# Nanobody edits at a surface of bacterial UDP-glucose 6-dehydrogenase

Target, bacterial UDP-glucose 6-dehydrogenase (possibly a single domain): MQGKTVALWGLAFKPETDDMREAPALVLIDKLLKAGCKVRAYDPAAVQECKRRIGDTIYYACDMYDAVLDADVLMLVTEWKEFRLPSWAVIKKTMSRQIVLDGRNIYDKKEMEELGFVYHCIGK

Starting nanobody: QVQLQESGGGLVQAGGSLRLSCAASGSISSGDLVGWYRQAPGKQREFVAISFDGLTDYAGSVKGRFTISRDNAKNTVYLQMNSLEPEDTAVYYCNVHRGRVQYWGQGTQVTVSA

Predicted complex (target, then binder):
């Protein structure tokens, strides 16, 4: 992963909160940064809480599309409602590589592969 | 460097329409990701609409009522807002991404009265 850009959708522990206590995102970010990755993240509520904990060690995107600009992989971490039906056409054209890792099991593998993504569900 | 200036905001009654414009000081191309965002008092800024390479997307709360468009020859981005509701009251900002560099306007106030 050295030198790769990883986009994260979600930082909060769960949707509808800015709470990051026990948030998987913090463990993931630490591992990615130690592996030499650049991290771009978007969360509709938890940016300030995340900044309080880890500062500007990552890029805080202004929306989900800003997060994926030139990214090598997109990881879904928190299943906010706005992430369920994005414009995959825009995402496909703006990512460097079309790889999606779904930590919340909210996307359909067949549909994602038909759209031209390499898709793996790594949550339940 | 691109400077952005929003205009077209104002006071409108519920059910009414407004067209916002965002004039850019430099050229805008199909390779630029352009968007509209809004921020109501005491709330976080929220995504409204984006346009990239002929493709568009909208926040669920405005889909079917708002339309983003662009005139690259005039270096202008538009937001047509129809069927306005009091909940649409906010400062509206345009944004342009050129690669990873972002440009923001100063905002234009939209107020929708009941």
């Amino acid at each position: 992963m050295q030198g790769k850009t990883v986009a994260l959708w979600g930082l909060a522990f769960k949707p509808e909160t800015d709470d990051m206590r026990e948030a998987p995102a913090l463990v993931l970010i630490d591992k990615l940064l130690k592996a030499g990755c650049k991290v771009r993240a978007y969360d509709p509520a938890a940016v300030q809480e995340c900044k309080r904990r880890i500062g500007d060690t990552i890029y805080y995107a202004c929306d989900m599309y800003d997060a994926v600009l030139d990214a090598d992989v997109l990881m879904l971490v928190t299943e906010w409602k706005e992430f369920r039906l994005p414009s995959w056409a825009v995402i496909k054209k703006t990512m460097s590589r079309q790889i999606v890792l779904d930590g919340r099991n909210i996307y359909d593998k067949k549909e994602m592969e038909e759209l031209g993504f390499v898709y793996h569900c790594i949550g339940k | 460097q691109v400077q952005l200036q929003e205009s077209g905001g104002g006071l409108v009654q519920a059910g009414g329409s407004l067209r916002l414009s965002c004039a850019a000081s430099g050229s805008i191309s199909s390779g630029d990701l352009v968007g509209w965002y809004r921020q109501a008092p005491g709330k976080q800024r929220e995504f409204v609409a984006i346009s990239f390479d002929g493709l568009t997307d909208y926040a669920g709360s405005v889909k079917g009522r708002f339309t983003i468009s662009r005139d690259n020859a005039k270096n202008t981005v538009y937001l047509q807002m129809n069927s306005l509701e009091p909940e649409d009251t906010a400062v509206y900002y345009c944004n342009v991404h050129r690669g990873r560099v972002q440009y923001w306007g100063q905002g234009t106030q939209v107020t929708v009265s009941a």

The target site comprised helix residues Y65, D66, A89, V90, K93 and T94, strand residues T5 and K38 to R40, and loop residues Y59, C62, D63, L69, D70 and S87. The nanobody's CDR2 lay over Y65 and the helix bearing K93, its CDR3 reached from D66 to the strands, and its framework met C62, D63 and Y65.

All structures and outcomes were computed, not measured. Each variant was built from the best design so far and compared with it. Edits always refer to the nanobody, which is numbered sequentially, not by an antibody scheme.

## CDR2 and the flanking loops

F52E/D53E was predicted to be deleterious. F52 had rested against target K93 and T94, and D53 had formed a salt bridge with K93. The variant could not be placed reliably on the target, perhaps because extra negative charge did not compensate for the lost aromatic surface.

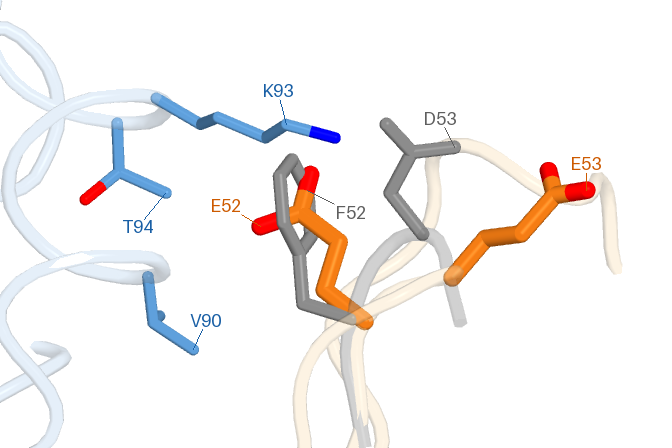
F52E/D53E overlaid on the earlier pose near target V90, K93 and T94, with old side chains gray, new ones orange and target residues blue. The close-ups each come from a single predicted structure, whose polar contacts are dashed; only those that persist from model to model count as bonds in the text.

L33V/R100S was predicted to be damaging. L33 in CDR1 had only grazed target Y65 and L69. R100 in CDR3 had hydrogen-bonded to target T5 and the D70 backbone, while lying near the like charges of K38 and R40. Serine removed that charge but offered little replacement surface, and the binding mode became uncertain.

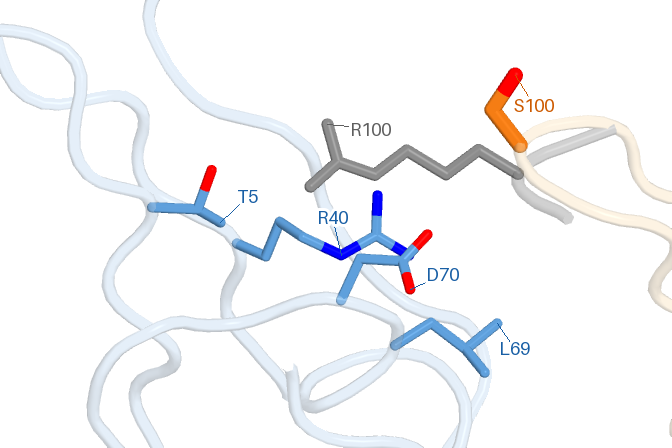
R100S overlaid on the earlier pose near target T5, R40, L69 and D70.

For D53L/L55V, the predicted effect was deleterious, with no dependable placement. The edits removed the acid paired with target K93 and shortened the leucine covering A89, V90 and K93. Either could have contributed.

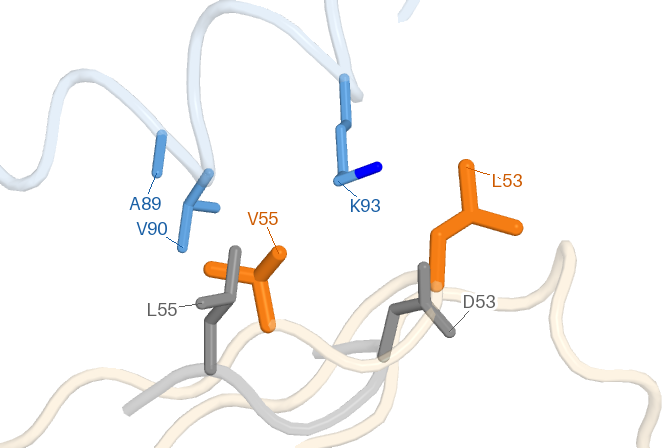
D53L/L55V with target A89, V90 and K93.

D53S/D57N was also predicted to be damaging. D57 had hydrogen-bonded to target Y65 and lain against Y65 and S87. Asparagine preserved its shape, but both edited positions lost their charge, and no clear arrangement emerged.

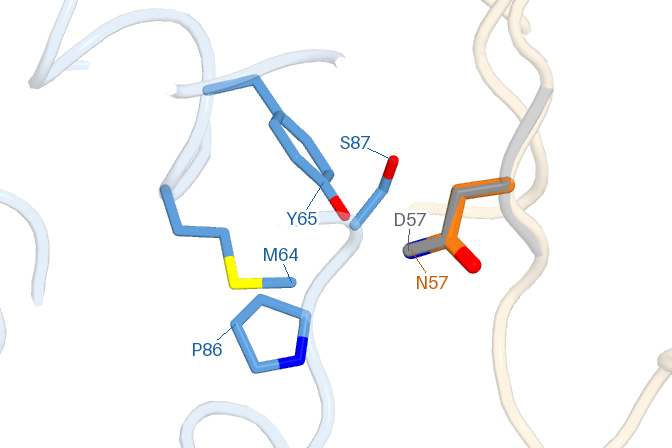
D57N overlaid on the earlier pose near target M64, Y65, P86 and S87.

L33S/Q102Y was predicted to be deleterious. Q102 in CDR3 had hydrogen-bonded to target Y59 and D66. Tyrosine may have been too bulky there, although the complex was too uncertain to separate that from the loss of hydrophobic surface at nanobody position 33.

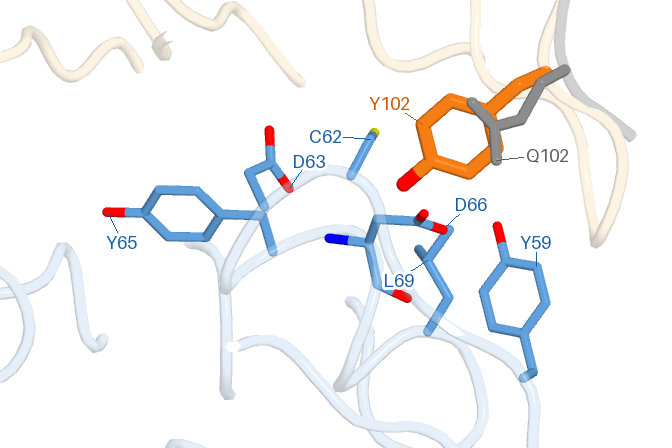
Q102Y overlaid on the earlier pose near target Y59, C62, D63, Y65, D66 and L69.

The prediction for D53S/D57G was damaging. It removed the charge that had met target K93 and the entire side chain that had met Y65, and the nanobody's position was unresolved.

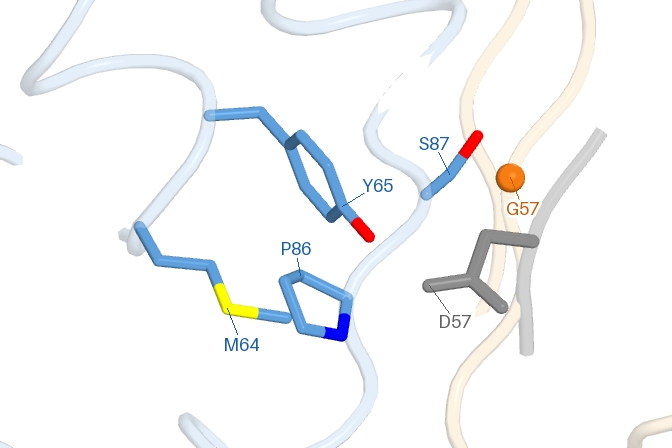
D57G with target M64, Y65, P86 and S87.

L33I/R100K, though conservative, was predicted to be deleterious and gave no trustworthy complex. Lysine kept a positive charge that had sat near target K38 and R40, and may have been less able than arginine to bridge T5 and D70.

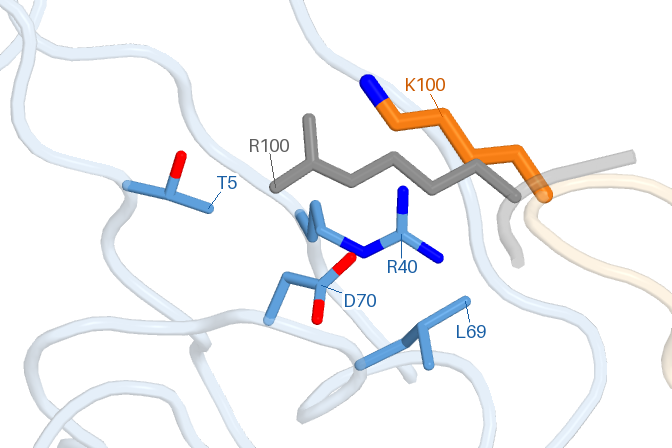
R100K with target T5, R40, L69 and D70.

I50F/L55E was predicted to be damaging. I50 had nestled against target Y65 and V90, and L55 against the adjoining helix surface. A larger ring and an acid may both have suited this largely nonpolar patch poorly, but no reliable geometry was available to show it.

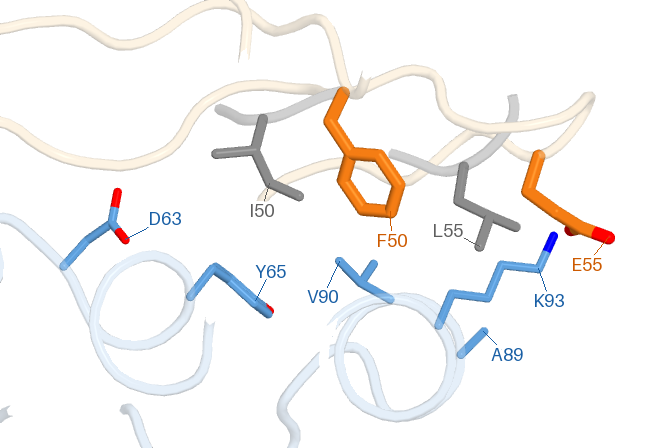
I50F/L55E with target D63, Y65, A89, V90 and K93.

D53L/D57P was predicted to be deleterious, again without a settled orientation. Neither new side chain could reproduce the polar bonds to target K93 and Y65, and proline also restricts the backbone. The starting nanobody remained the best design so far.

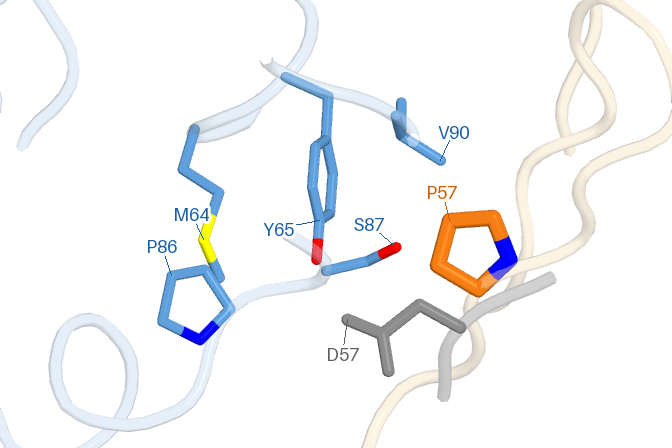
D57P with target M64, Y65, P86, S87 and V90.

## CDR3 at the target strands

R100W/Q102A was predicted to be strongly beneficial and was carried forward. W100 gave up arginine's hydrogen bonds and lay against target T5, K38, R40 and Y59. Its neutral ring plausibly relieved charge repulsion while covering the hydrocarbon portions of the basic side chains. A102 lost glutamine's hydrogen bonds and only brushed target Y59.

Elsewhere, nanobody G99 gained a backbone hydrogen bond to target R40, nanobody L33 settled against target Y65, and nanobody H97 exchanged contact with target L69 for C62. Neither edit could be credited alone.

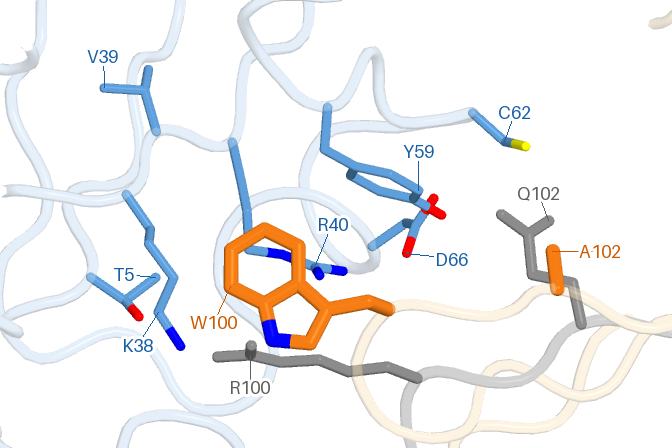
R100W/Q102A with target T5, K38, V39, R40, Y59, C62 and D66.

D53F/G99A was predicted to be severely damaging, and the placement was no longer credible. Phenylalanine could not form the salt bridge to target K93. Alanine retained the backbone groups with which G99 had bonded to target R40, so its part in the loss was unclear.

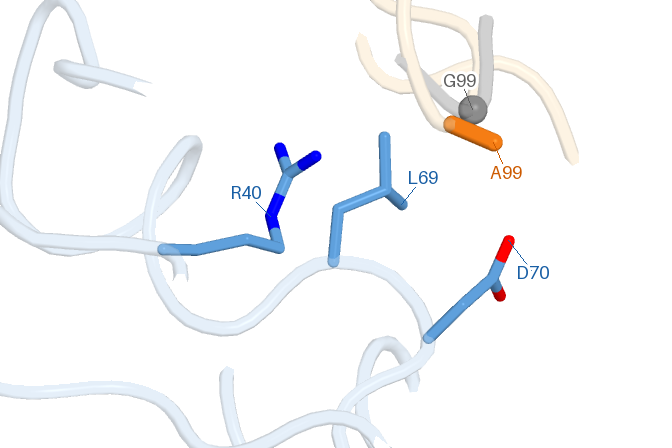
G99A with target R40, L69 and D70.

## CDR1 and the CDR2 edge

V34L/T56S was predicted to be advantageous and became the best design so far. Position 34 had no persistent target contact before or after. T56 had skimmed target S87 and V90, whereas S56 skimmed only V90. Framework residue F47 picked up contact with target D63, but the contacts did not clearly explain the gain.

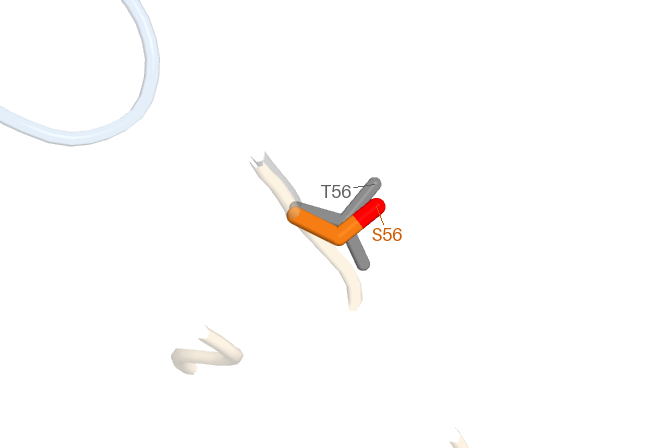
T56S, with no target residue close enough to be drawn.

For D53E/L55F, the predicted effect was strongly deleterious, leaving the binding mode undefined. D53 had engaged target K93 through a salt bridge, packing and a backbone hydrogen bond, while L55 had covered A89, V90 and K93. Both edits kept the general chemistry but added size, suggesting a close fit at this helix.

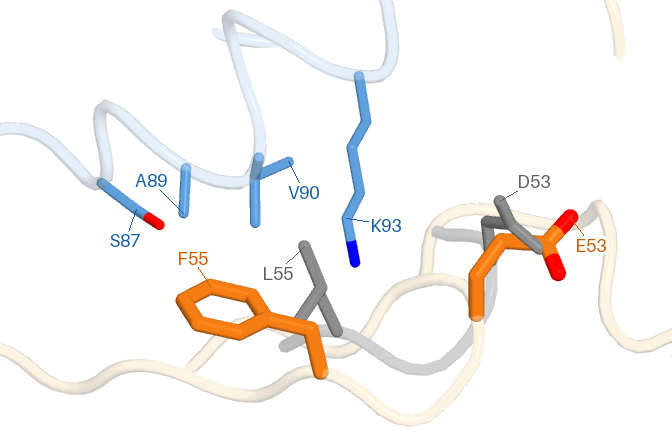
D53E/L55F with target S87, A89, V90 and K93.

## CDR1 and CDR3 around the acidic loops

G31R/H97R was predicted to be highly advantageous and was retained. G31 had made no lasting contact, whereas R31 formed a salt bridge with target D70 and hydrogen bonds to the backbone of K93 and T94. R97 kept histidine's packing on target C62 and D66, but traded the D66 hydrogen bond for a salt bridge with D63. Nanobody F52 also gained contact with target L69. Both arginines thus found acidic partners, a likely source of their joint benefit.

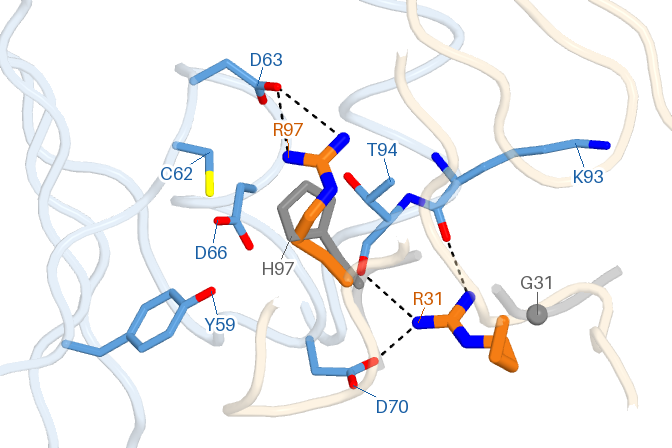
G31R/H97R with target Y59, C62, D63, D66, D70, K93 and T94.

R31H/G99L was predicted to be deleterious. H31 still touched and hydrogen-bonded to target D70, but lost the salt bridge and the bonds to K93 and T94. L99 kept the backbone bond to target R40 and added packing there. The contacts pointed toward the shorter, mostly neutral histidine as the likelier cause.

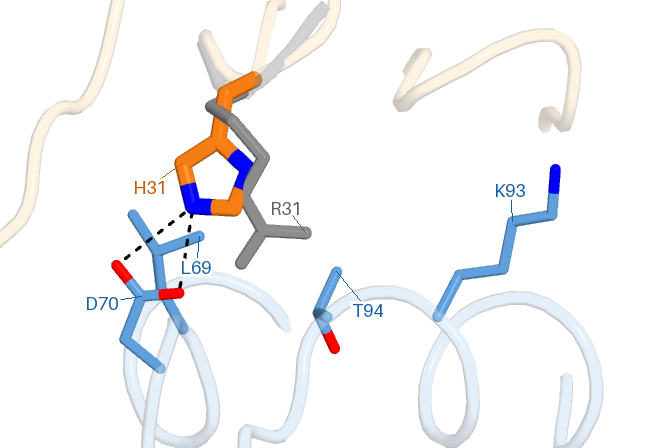
R31H with target L69, D70, K93 and T94.

## CDR2 and neighbouring loops at the K93 helix

L55V/V101L was predicted to be damaging. V55 still met target V90 and K93 but no longer reached A89. V101 had marginally contacted target Y59, and L101 had no consistent partner. Reduced coverage of the helix was a plausible cause.

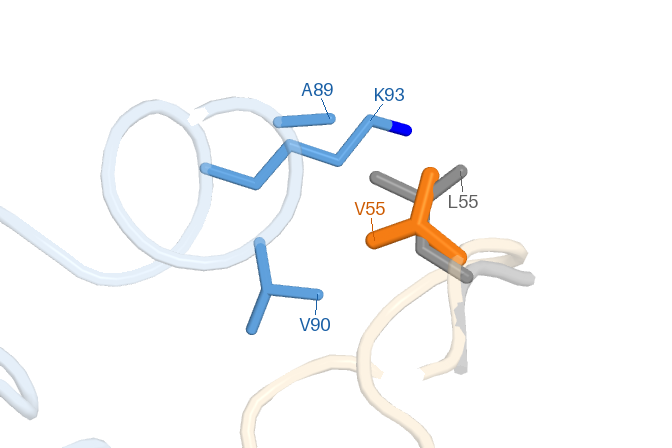
L55V with target A89, V90 and K93.

R31S/L55V was predicted to be deleterious. S31 lost arginine's bonds to target D70, K93 and T94 and merely grazed L69, while V55 again missed target A89. Both side chains appeared too short to preserve the earlier contacts.

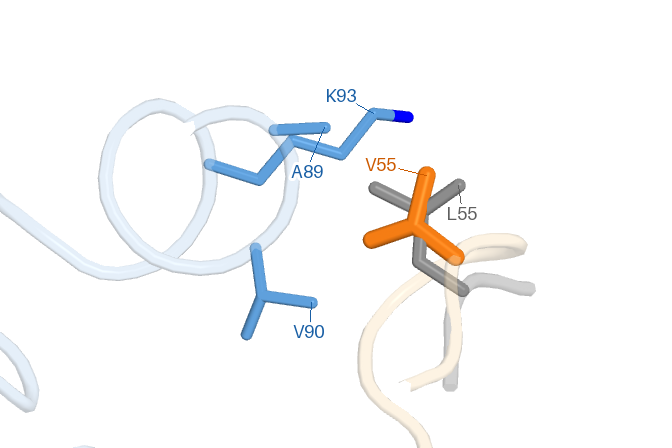
L55V with target A89, V90 and K93.

## The resulting interface

The best design overall carried G31R/V34L/T56S/H97R/R100W/Q102A. It was predicted to be far better than the starting nanobody, with a confidently modelled interface.

Final nanobody: QVQLQESGGGLVQAGGSLRLSCAASGSISSRDLLGWYRQAPGKQREFVAISFDGLSDYAGSVKGRFTISRDNAKNTVYLQMNSLEPEDTAVYYCNVRRGWVAYWGQGTQVTVSA

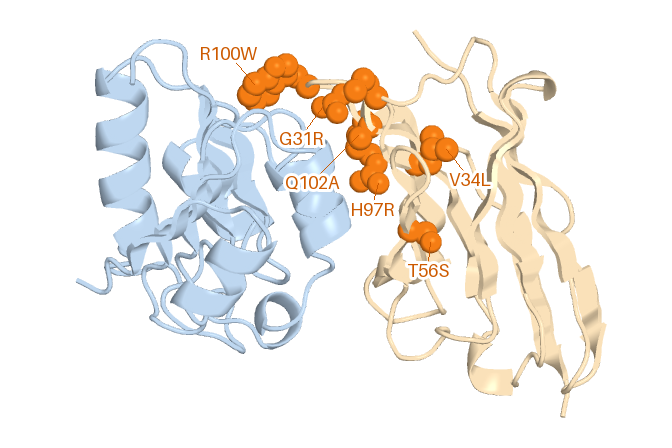
The whole final complex, with the target pale blue, the nanobody pale orange and side chains differing from the start as orange spheres.

Because edits came in pairs, preferences at single positions remain inferences. The predictions favored long, positive side chains at nanobody positions 31 and 97, where arginines met target D70 and D63. Beside target K38 and R40, they favored a large neutral aromatic at nanobody position 100, together with a small residue at 102. The backbone at nanobody position 99 bonded to target R40 with either glycine or leucine.

In CDR2, the predictions favored keeping hydrophobic I50, F52 and L55 over target Y65, L69 and the A89 to T94 helix, with aspartates at 53 and 57 meeting target K93 and Y65. Nanobody L33 and framework residues Y37, F47 and W104 completed the contact around target C62 to D66. Every variant that replaced nanobody D53, L55 or D57 fared worse, as did those that shortened R31. The predictions therefore argued against those changes, and against placing positive charge beside the target's basic strand residues.